The target is a response regulator receiver domain-containing protein from Bauldia litoralis.

Target sequence: MTETHGKLAIFVLEDEFIIADEIASILEDAGHSVIGPAATVEAALARLQGDAVPDVAIIDANLRGDSSLPVAERLRELKVPFCLCTGYRSNDLTSEFGEVAMVQKPVSPRAILETIRKLAPVAGGA

Starting minibinder sequence: MSEEEKMRIYFELLEEARELVRAGAGGEEEIARALRDFRRNPTEAALETVRRLLREMRRELARRQ

Predicted structure:
């Protein structure tokens, strides 16, 4: 049953299983489909080569010391809007990633769904 | 207990689970499911399940010393 502003295919990049599972369940509860979650830059890049281009992406800024910048660059090439998930606010993320939406951990259902709504194309305001 | 308090408790439990997993405790899939169930339906039974699993994880780490 469709009960949201429109179903989106949302790509998730997050290396912590508990966080990835939580994000996926929040998005699915809201009526969206989840691509991934992917836990590494390599898995994310491989997934983004597939037939299904996501409508929006949520990516962790740092994957246990590995930068997610290559994934962000690929998403920009694909013209997929995305936000960064971060454990704290950092001006260094703007220097590395440029202007980008951010969601602070711990991720609340309200915060993540509101960010997704702002990133996705508006379907007429309803 | 208010809805705001239930969400605060949820985040505290989530952070504890993350810390225990990072410290090497097992049961990652089980605690993730219990946390999700509590977030979706924050009953006392769901809370008790999360707390029991966290205690088991803590005891596991303590036995390794």
């Amino acid at each position: 049953m469709t009960e949201t502003h429109g179903k989106l295919a949302i790509f998730v990049l997050e290396d912590e299983f508990i966080i990835a599972d939580e994000i996926a369940s929040i998005l699915e509860d809201a009526g969206h489909s989840v691509i991934g979650p992917a836990a590494t830059v390599e898995a994310a890049l491989a997934r983004l080569q597939g037939d299904a281009v996501p409508d929006v992406a949520i990516i962790d800024a740092n994957l246990r010391g590995d930068s997610s910048l290559p994934v962000a660059e690929r998403l920009r090439e694909l013209k997929v809007p995305f936000c960064l998930c971060t454990g704290y606010r950092s001006n260094d993320l703007t220097s590395e990633f440029g202007e980008v939406a951010m969601v602070q951990k711990p991720v609340s259902p309200r915060a993540i769904l509101e960010t997704i709504r702002k990133l996705a194309p508006v379907a007429g305001g309803a | 207990m208010s809805e705001e308090e239930k969400m605060r408790i949820y985040f505290e439990l989530l952070e504890e689970a993350r810390e225990l997993v990072r410290a090497g405790a097992g049961g990652e899939e089980e605690i993730a499911r219990a946390l999700r169930d509590f977030r979706r339906n924050p009953t006392e039974a769901a809370l008790e399940t999360v707390r029991r699993l966290l205690r088991e994880m803590r005891r596991e780490l303590a036995r390794r010393q």

Every structure here is a computed model of binder and target, and every binding outcome is a prediction, not a measurement.

## Variant 1

What happens when E15A+E29H removes an acidic side chain from each of the binder's first two helices?

Result: The modelled interface improves, and this variant becomes the template, the design on which further replacements are made. Binder His29 lies against target Phe17, as Glu29 did, while Ala15 gives up a marginal contact with target Pro106. A ring may suit Phe17 better than a carboxylate does, but neither replacement is tested alone.

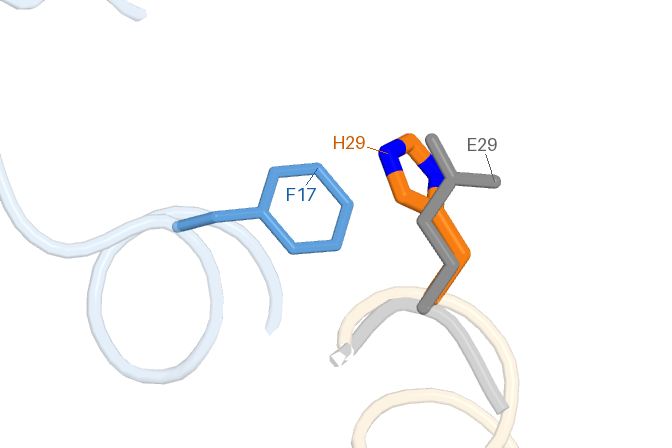
E29H beside target Phe17, with the old side chain gray, the new one orange and the target blue. Only one of the repeated predictions is pictured each time, with dashes for its possible hydrogen bonds; some don't hold up in repeat predictions, and the text doesn't count them.

## Variant 2

How does L14Q, a polar amide in place of a hydrophobic side chain in helix 1, affect the binder?

Result: By the model, it is more likely to bind, and Gln14 joins the template. Binder Leu14 rested on target Ile19. Gln14 keeps that contact, reaches target Ile18 and forms a hydrogen bond with target Glu22. Glutamine plausibly suits a spot where nonpolar surface borders polar partners.

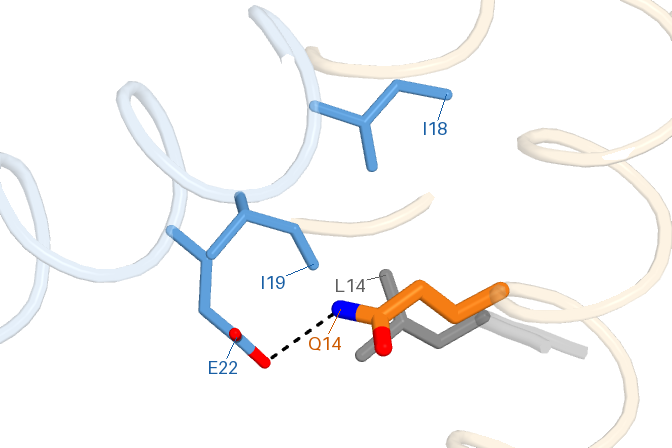
L14Q with target Ile18, Ile19 and Glu22.

## Variant 3

What follows from A15S+R18A+A45E, which alters helices 1 and 3?

Result: The modelled interface deteriorates, so the template stays. Binder Arg18 formed a salt bridge with target Glu16 and lay across Ile18 and Ile19, whereas alanine only grazes that patch. Binder Gln14 also loses its hydrogen bond to target Glu22. Binder positions 15 and 45 make no lasting contact before or after, which makes R18A the likeliest cause.

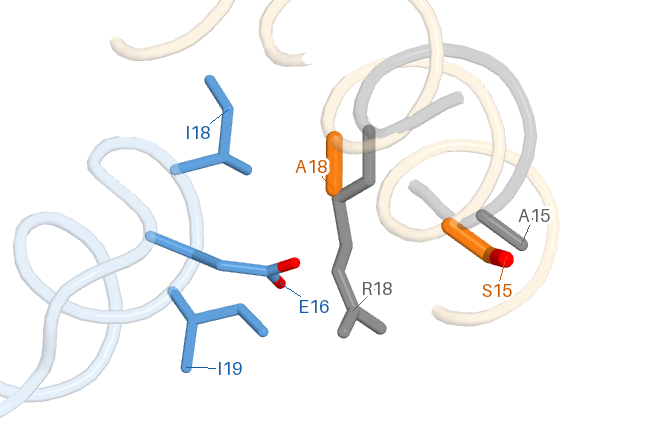
R18A and A15S with target Glu16, Ile18 and Ile19.

## Variant 4

Does it matter if F11L trades an aromatic ring in helix 1 for a branched side chain?

Result: The predicted chance of binding is about the same, and the template keeps Phe11. Leucine still meets target Pro106 but touches Ser108 instead of Val107. Binder Met7 gains target Pro109, and binder Gln14 leaves target Ile18 and Glu22 for Pro106 and a hydrogen bond to the Val107 backbone. The gains and losses appear to cancel.

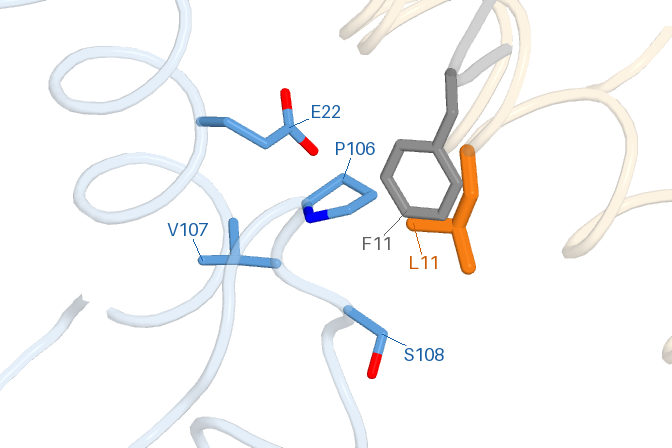
F11L with target Glu22, Pro106, Val107 and Ser108.

## Variant 5

How does helix 1 respond to Y10E+F11Y+A17D?

Result: This variant is far less likely to bind, by the model, and is set aside. It cannot be placed reliably on the target, so its contacts are unknown. In the template, binder Tyr10 hydrogen-bonds to target Glu22, and binder Ala17 sits near target Ile18. The new carboxylates could therefore face a like charge and a hydrophobic side chain, though F11Y may also contribute.

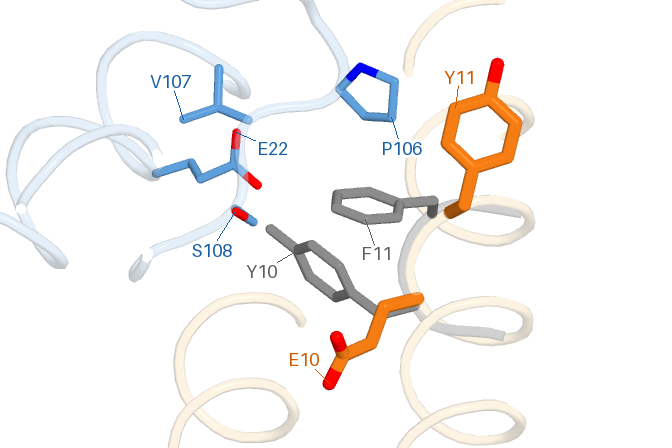
F11Y and Y10E overlaid on the template's pose, with target Glu22, Pro106, Val107 and Ser108.

## Variant 6

What does V21A+L35Q+R39Q do, with one replacement in helix 1 and two in helix 2?

Result: The modelled interface deteriorates sharply, with no dependable binding arrangement, and the template stands. Binder Arg39 had hydrogen-bonded to target Ser25 and leaned on Ile26, while binder Val21 and Leu35 bordered target Ile18. Losing arginine's reach and charge may matter, as may thinning the hydrophobic surface, but these effects cannot be separated.

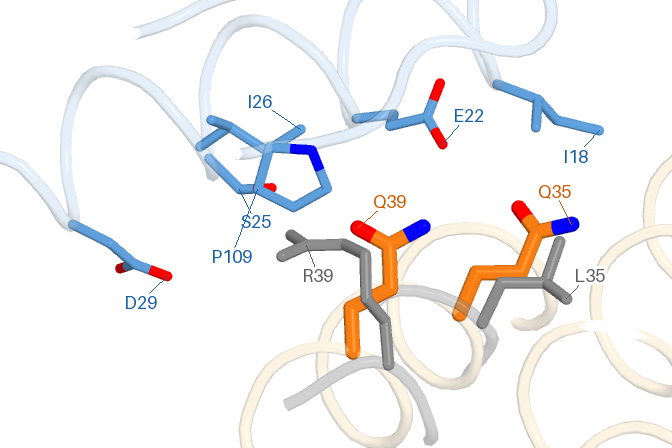
R39Q and L35Q overlaid on the template's pose, with target Ile18, Glu22, Ser25, Ile26, Asp29 and Pro109.

## Variant 7

What if E28K reverses a charge near the start of helix 2?

Result: The model makes binding much less likely, so the template retains Glu28. Both side chains lie against target Phe17. Target Ile18 loses binder Ala32 but gains Ala17 and Val21, and binder Arg18 is no longer close to the like-charged target Lys105. These shifts do not explain so large a drop.

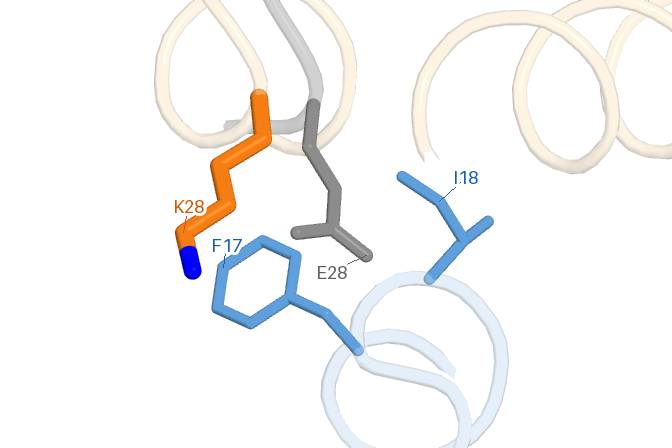
E28K with target Phe17 and Ile18.

## Variant 8

How does the binder fare when R18G removes a helix 1 side chain entirely?

Result: It is less likely to bind, by the model, and the template is unchanged. The salt bridge to target Glu16 and the contact with Ile19 vanish, and glycine only brushes target Ile18. Binder Gln14 again loses its hydrogen bond to target Glu22. The echo of R18A suggests that a very small residue covers this patch poorly, and glycine may also loosen the helix.

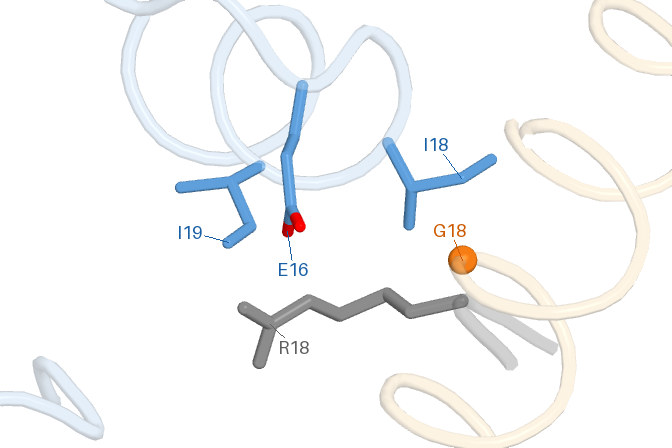
R18G with target Glu16, Ile18 and Ile19.

## Variant 9

What comes of F11L+R18T+E28K, which joins two earlier replacements to a threonine in helix 1?

Result: The modelled interface improves, and all three replacements enter the template. Binder Thr18 lacks the salt bridge but still contacts target Glu16 and Ile19, without placing a positive charge near target Lys105. The rearrangement seen with F11L returns, including the hydrogen bond from binder Gln14 to the target Val107 backbone. Binder Lys28 rests on target Phe17.

Alone, F11L is neutral and E28K strongly unfavorable. Threonine is tempting to credit, but it is never tested singly, and the replacements may depend on one another.

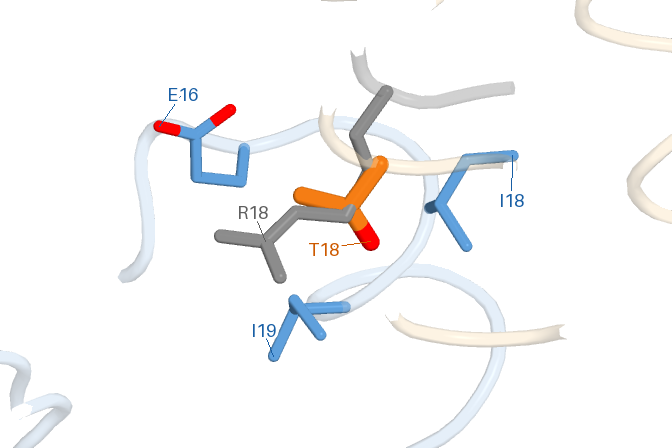
R18T with target Glu16, Ile18 and Ile19.

## Variant 10

What is the effect of A17H+V21M+K28M, across helices 1 and 2?

Result: Predicted binding becomes far less likely, and the variant is dropped. The model finds no trustworthy placement for it. In the template, binder Ala17 and Val21 both press against target Ile18, so longer side chains might crowd it. The change at binder position 28, beside target Phe17, could share the blame.

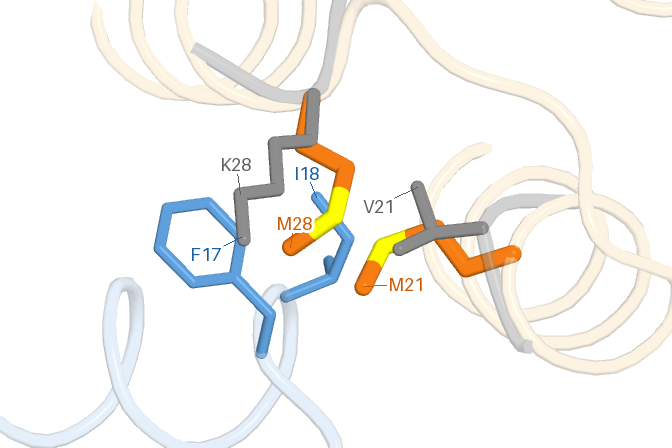
V21M and K28M overlaid on the template's pose, with target Phe17 and Ile18.

## Variant 11

Where does Y10V+R22W+R39T, exchanging a tyrosine and two arginines in the first two helices, lead?

Result: The modelled interface deteriorates severely, leaving no credible complex, and the template holds. All three original residues engaged target acids: binder Tyr10 hydrogen-bonded to target Glu22, binder Arg22 paired with target Glu16, and binder Arg39 bridged target Glu22 and Asp29. The replacements probably leave this acidic surface short of partners.

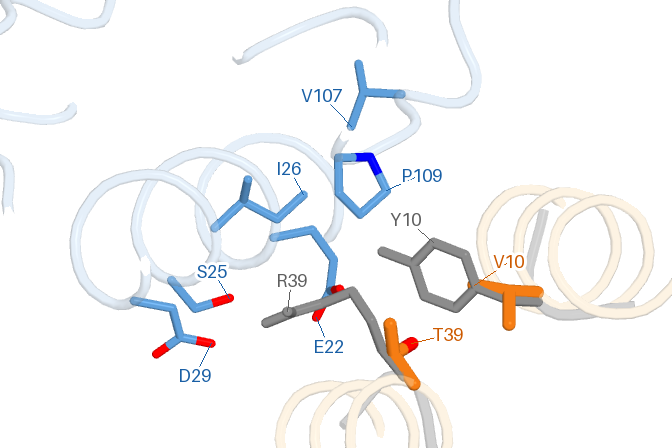
R39T and Y10V overlaid on the template's pose, with target Glu22, Ser25, Ile26, Asp29, Val107 and Pro109.

## Variant 12

What does I31V+R33K do in helix 2?

Result: The modelled interface holds steady, and neither replacement is kept. Binder residue 31 only skims target Ile18 in either form, and binder residue 33 has no persistent target contact, which fits the lack of effect.

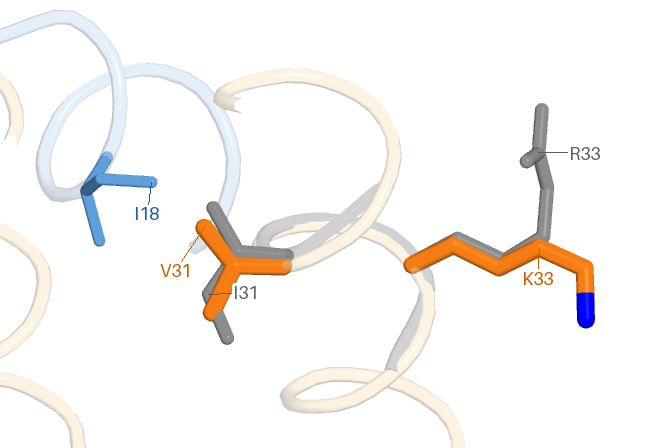
I31V and R33K with target Ile18.

## Variant 13

How does R59E, a charge reversal in helix 3, play out?

Result: Binding is about as likely as before, by the model, and the template keeps Arg59. Neither side chain engages the target, so this charge probably lies too far away to matter.

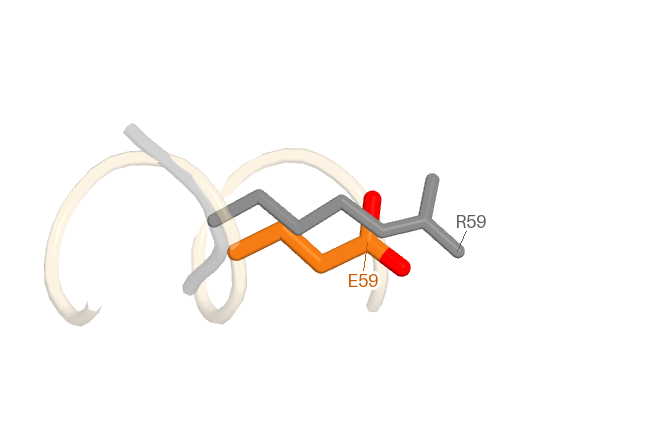
R59E, with no target residue near enough to draw.

## Variant 14

What happens with A17G+V21I+R39E, in helices 1 and 2?

Result: The variant is far less likely to bind, by the model, and is discarded. Its position on the target is uncertain. Glutamate at binder position 39 would face target Glu22 and Asp29, plausibly turning attraction into repulsion. The other two replacements may also disturb the fit around target Ile18.

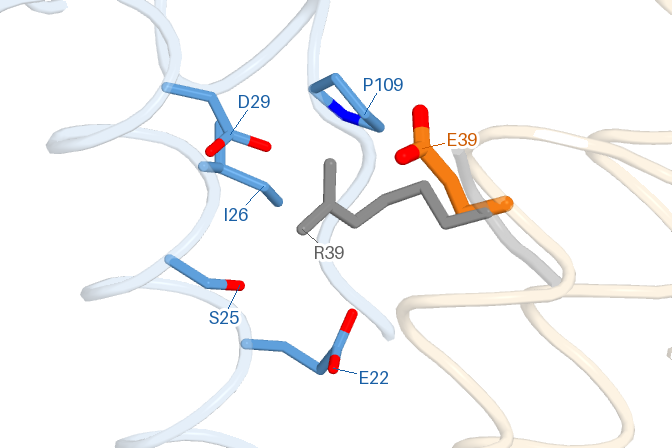
R39E overlaid on the template's pose, with target Glu22, Ser25, Ile26, Asp29 and Pro109.

## Variant 15

How do lysines compare with arginines in helices 2 and 3, in R33K+R58K?

Result: The prediction hardly moves, and the template remains. Both binder positions keep their positive charge, and neither has a stable contact with the target before or after.

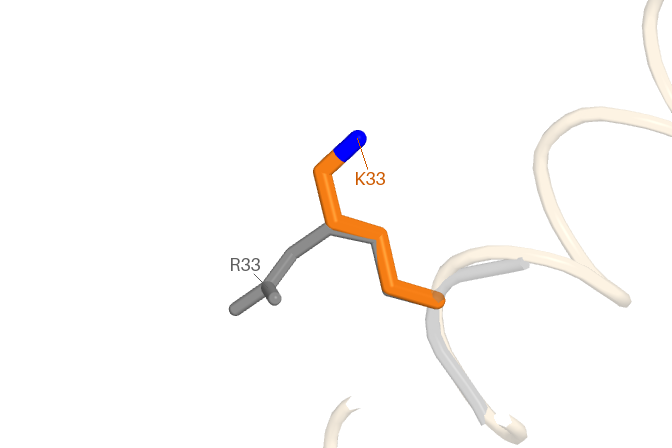
R33K, with no target residue close enough to show.

## Variant 16

What does R8E+A15V+F38Y bring to helices 1 and 2?

Result: The modelled interface improves, and this variant becomes the template. Binder Val15 reaches target Pro106, which Ala15 did not, setting a hydrophobic side chain against the proline ring. Binder positions 8 and 38 stay out of steady contact. Valine is thus the most direct explanation, although indirect effects of the other two remain possible.

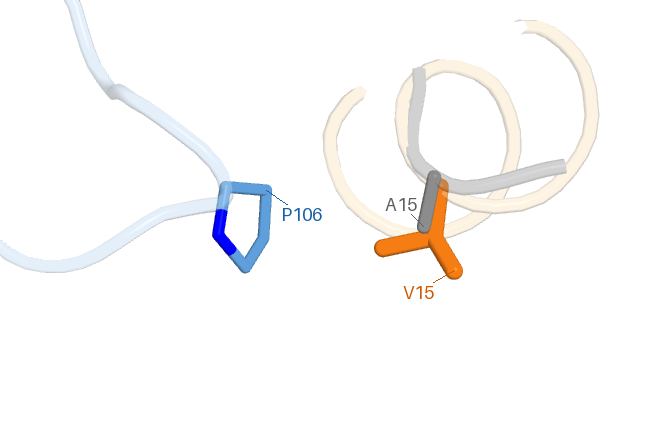
A15V with target Pro106.

## The resulting design

Variant 16 is the best design overall and, by the model, far more likely to bind than the start. It carries R8E+F11L+L14Q+E15V+R18T+E28K+E29H+F38Y, and its interface is predicted with confidence.

Final sequence: MSEEEKMEIYLELQVEATELVRAGAGGKHEIARALRDYRRNPTEAALETVRRLLREMRRELARRQ

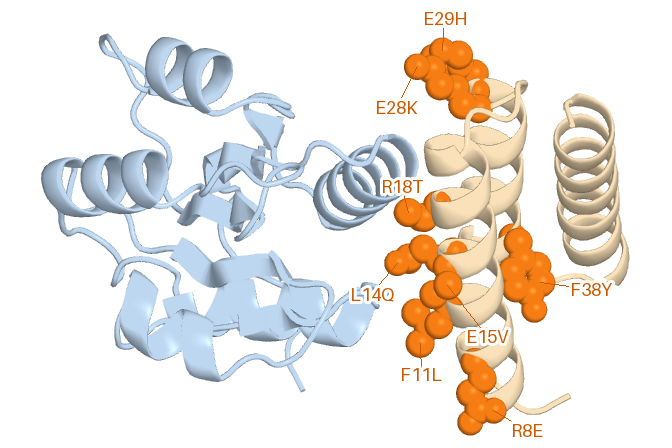
The whole final complex, with the target pale blue, the binder pale orange and side chains that differ from the start as orange spheres.

## What this target wants

The predictions favor positive charges and hydrogen-bond donors facing the target's acids. Binder Arg22 pairs with target Glu16, and binder Arg36, Arg39 and Arg40 cover target Asp21, Glu22 and Asp29, helped by binder Tyr10.

They also favor a close fit over the target's hydrophobic patches. Compact binder Ala17 and Val21 meet target Ile18, while nonpolar binder Met7, Leu11 and Val15 line the target stretch from Pro106 to Pro109. Binder Gln14, the only gain shown by a single replacement, combines packing with a hydrogen bond. Binder Thr18 meets target Glu16, and binder Lys28 and His29 meet target Phe17, though Lys28 is favored only alongside Leu11 and Thr18.

On the binder, the predictions argue against alanine or glycine at position 18. With less certainty, because these replacements come in groups, they also disfavor losing Tyr10 or Arg39 and putting acidic or bulky side chains against target Ile18.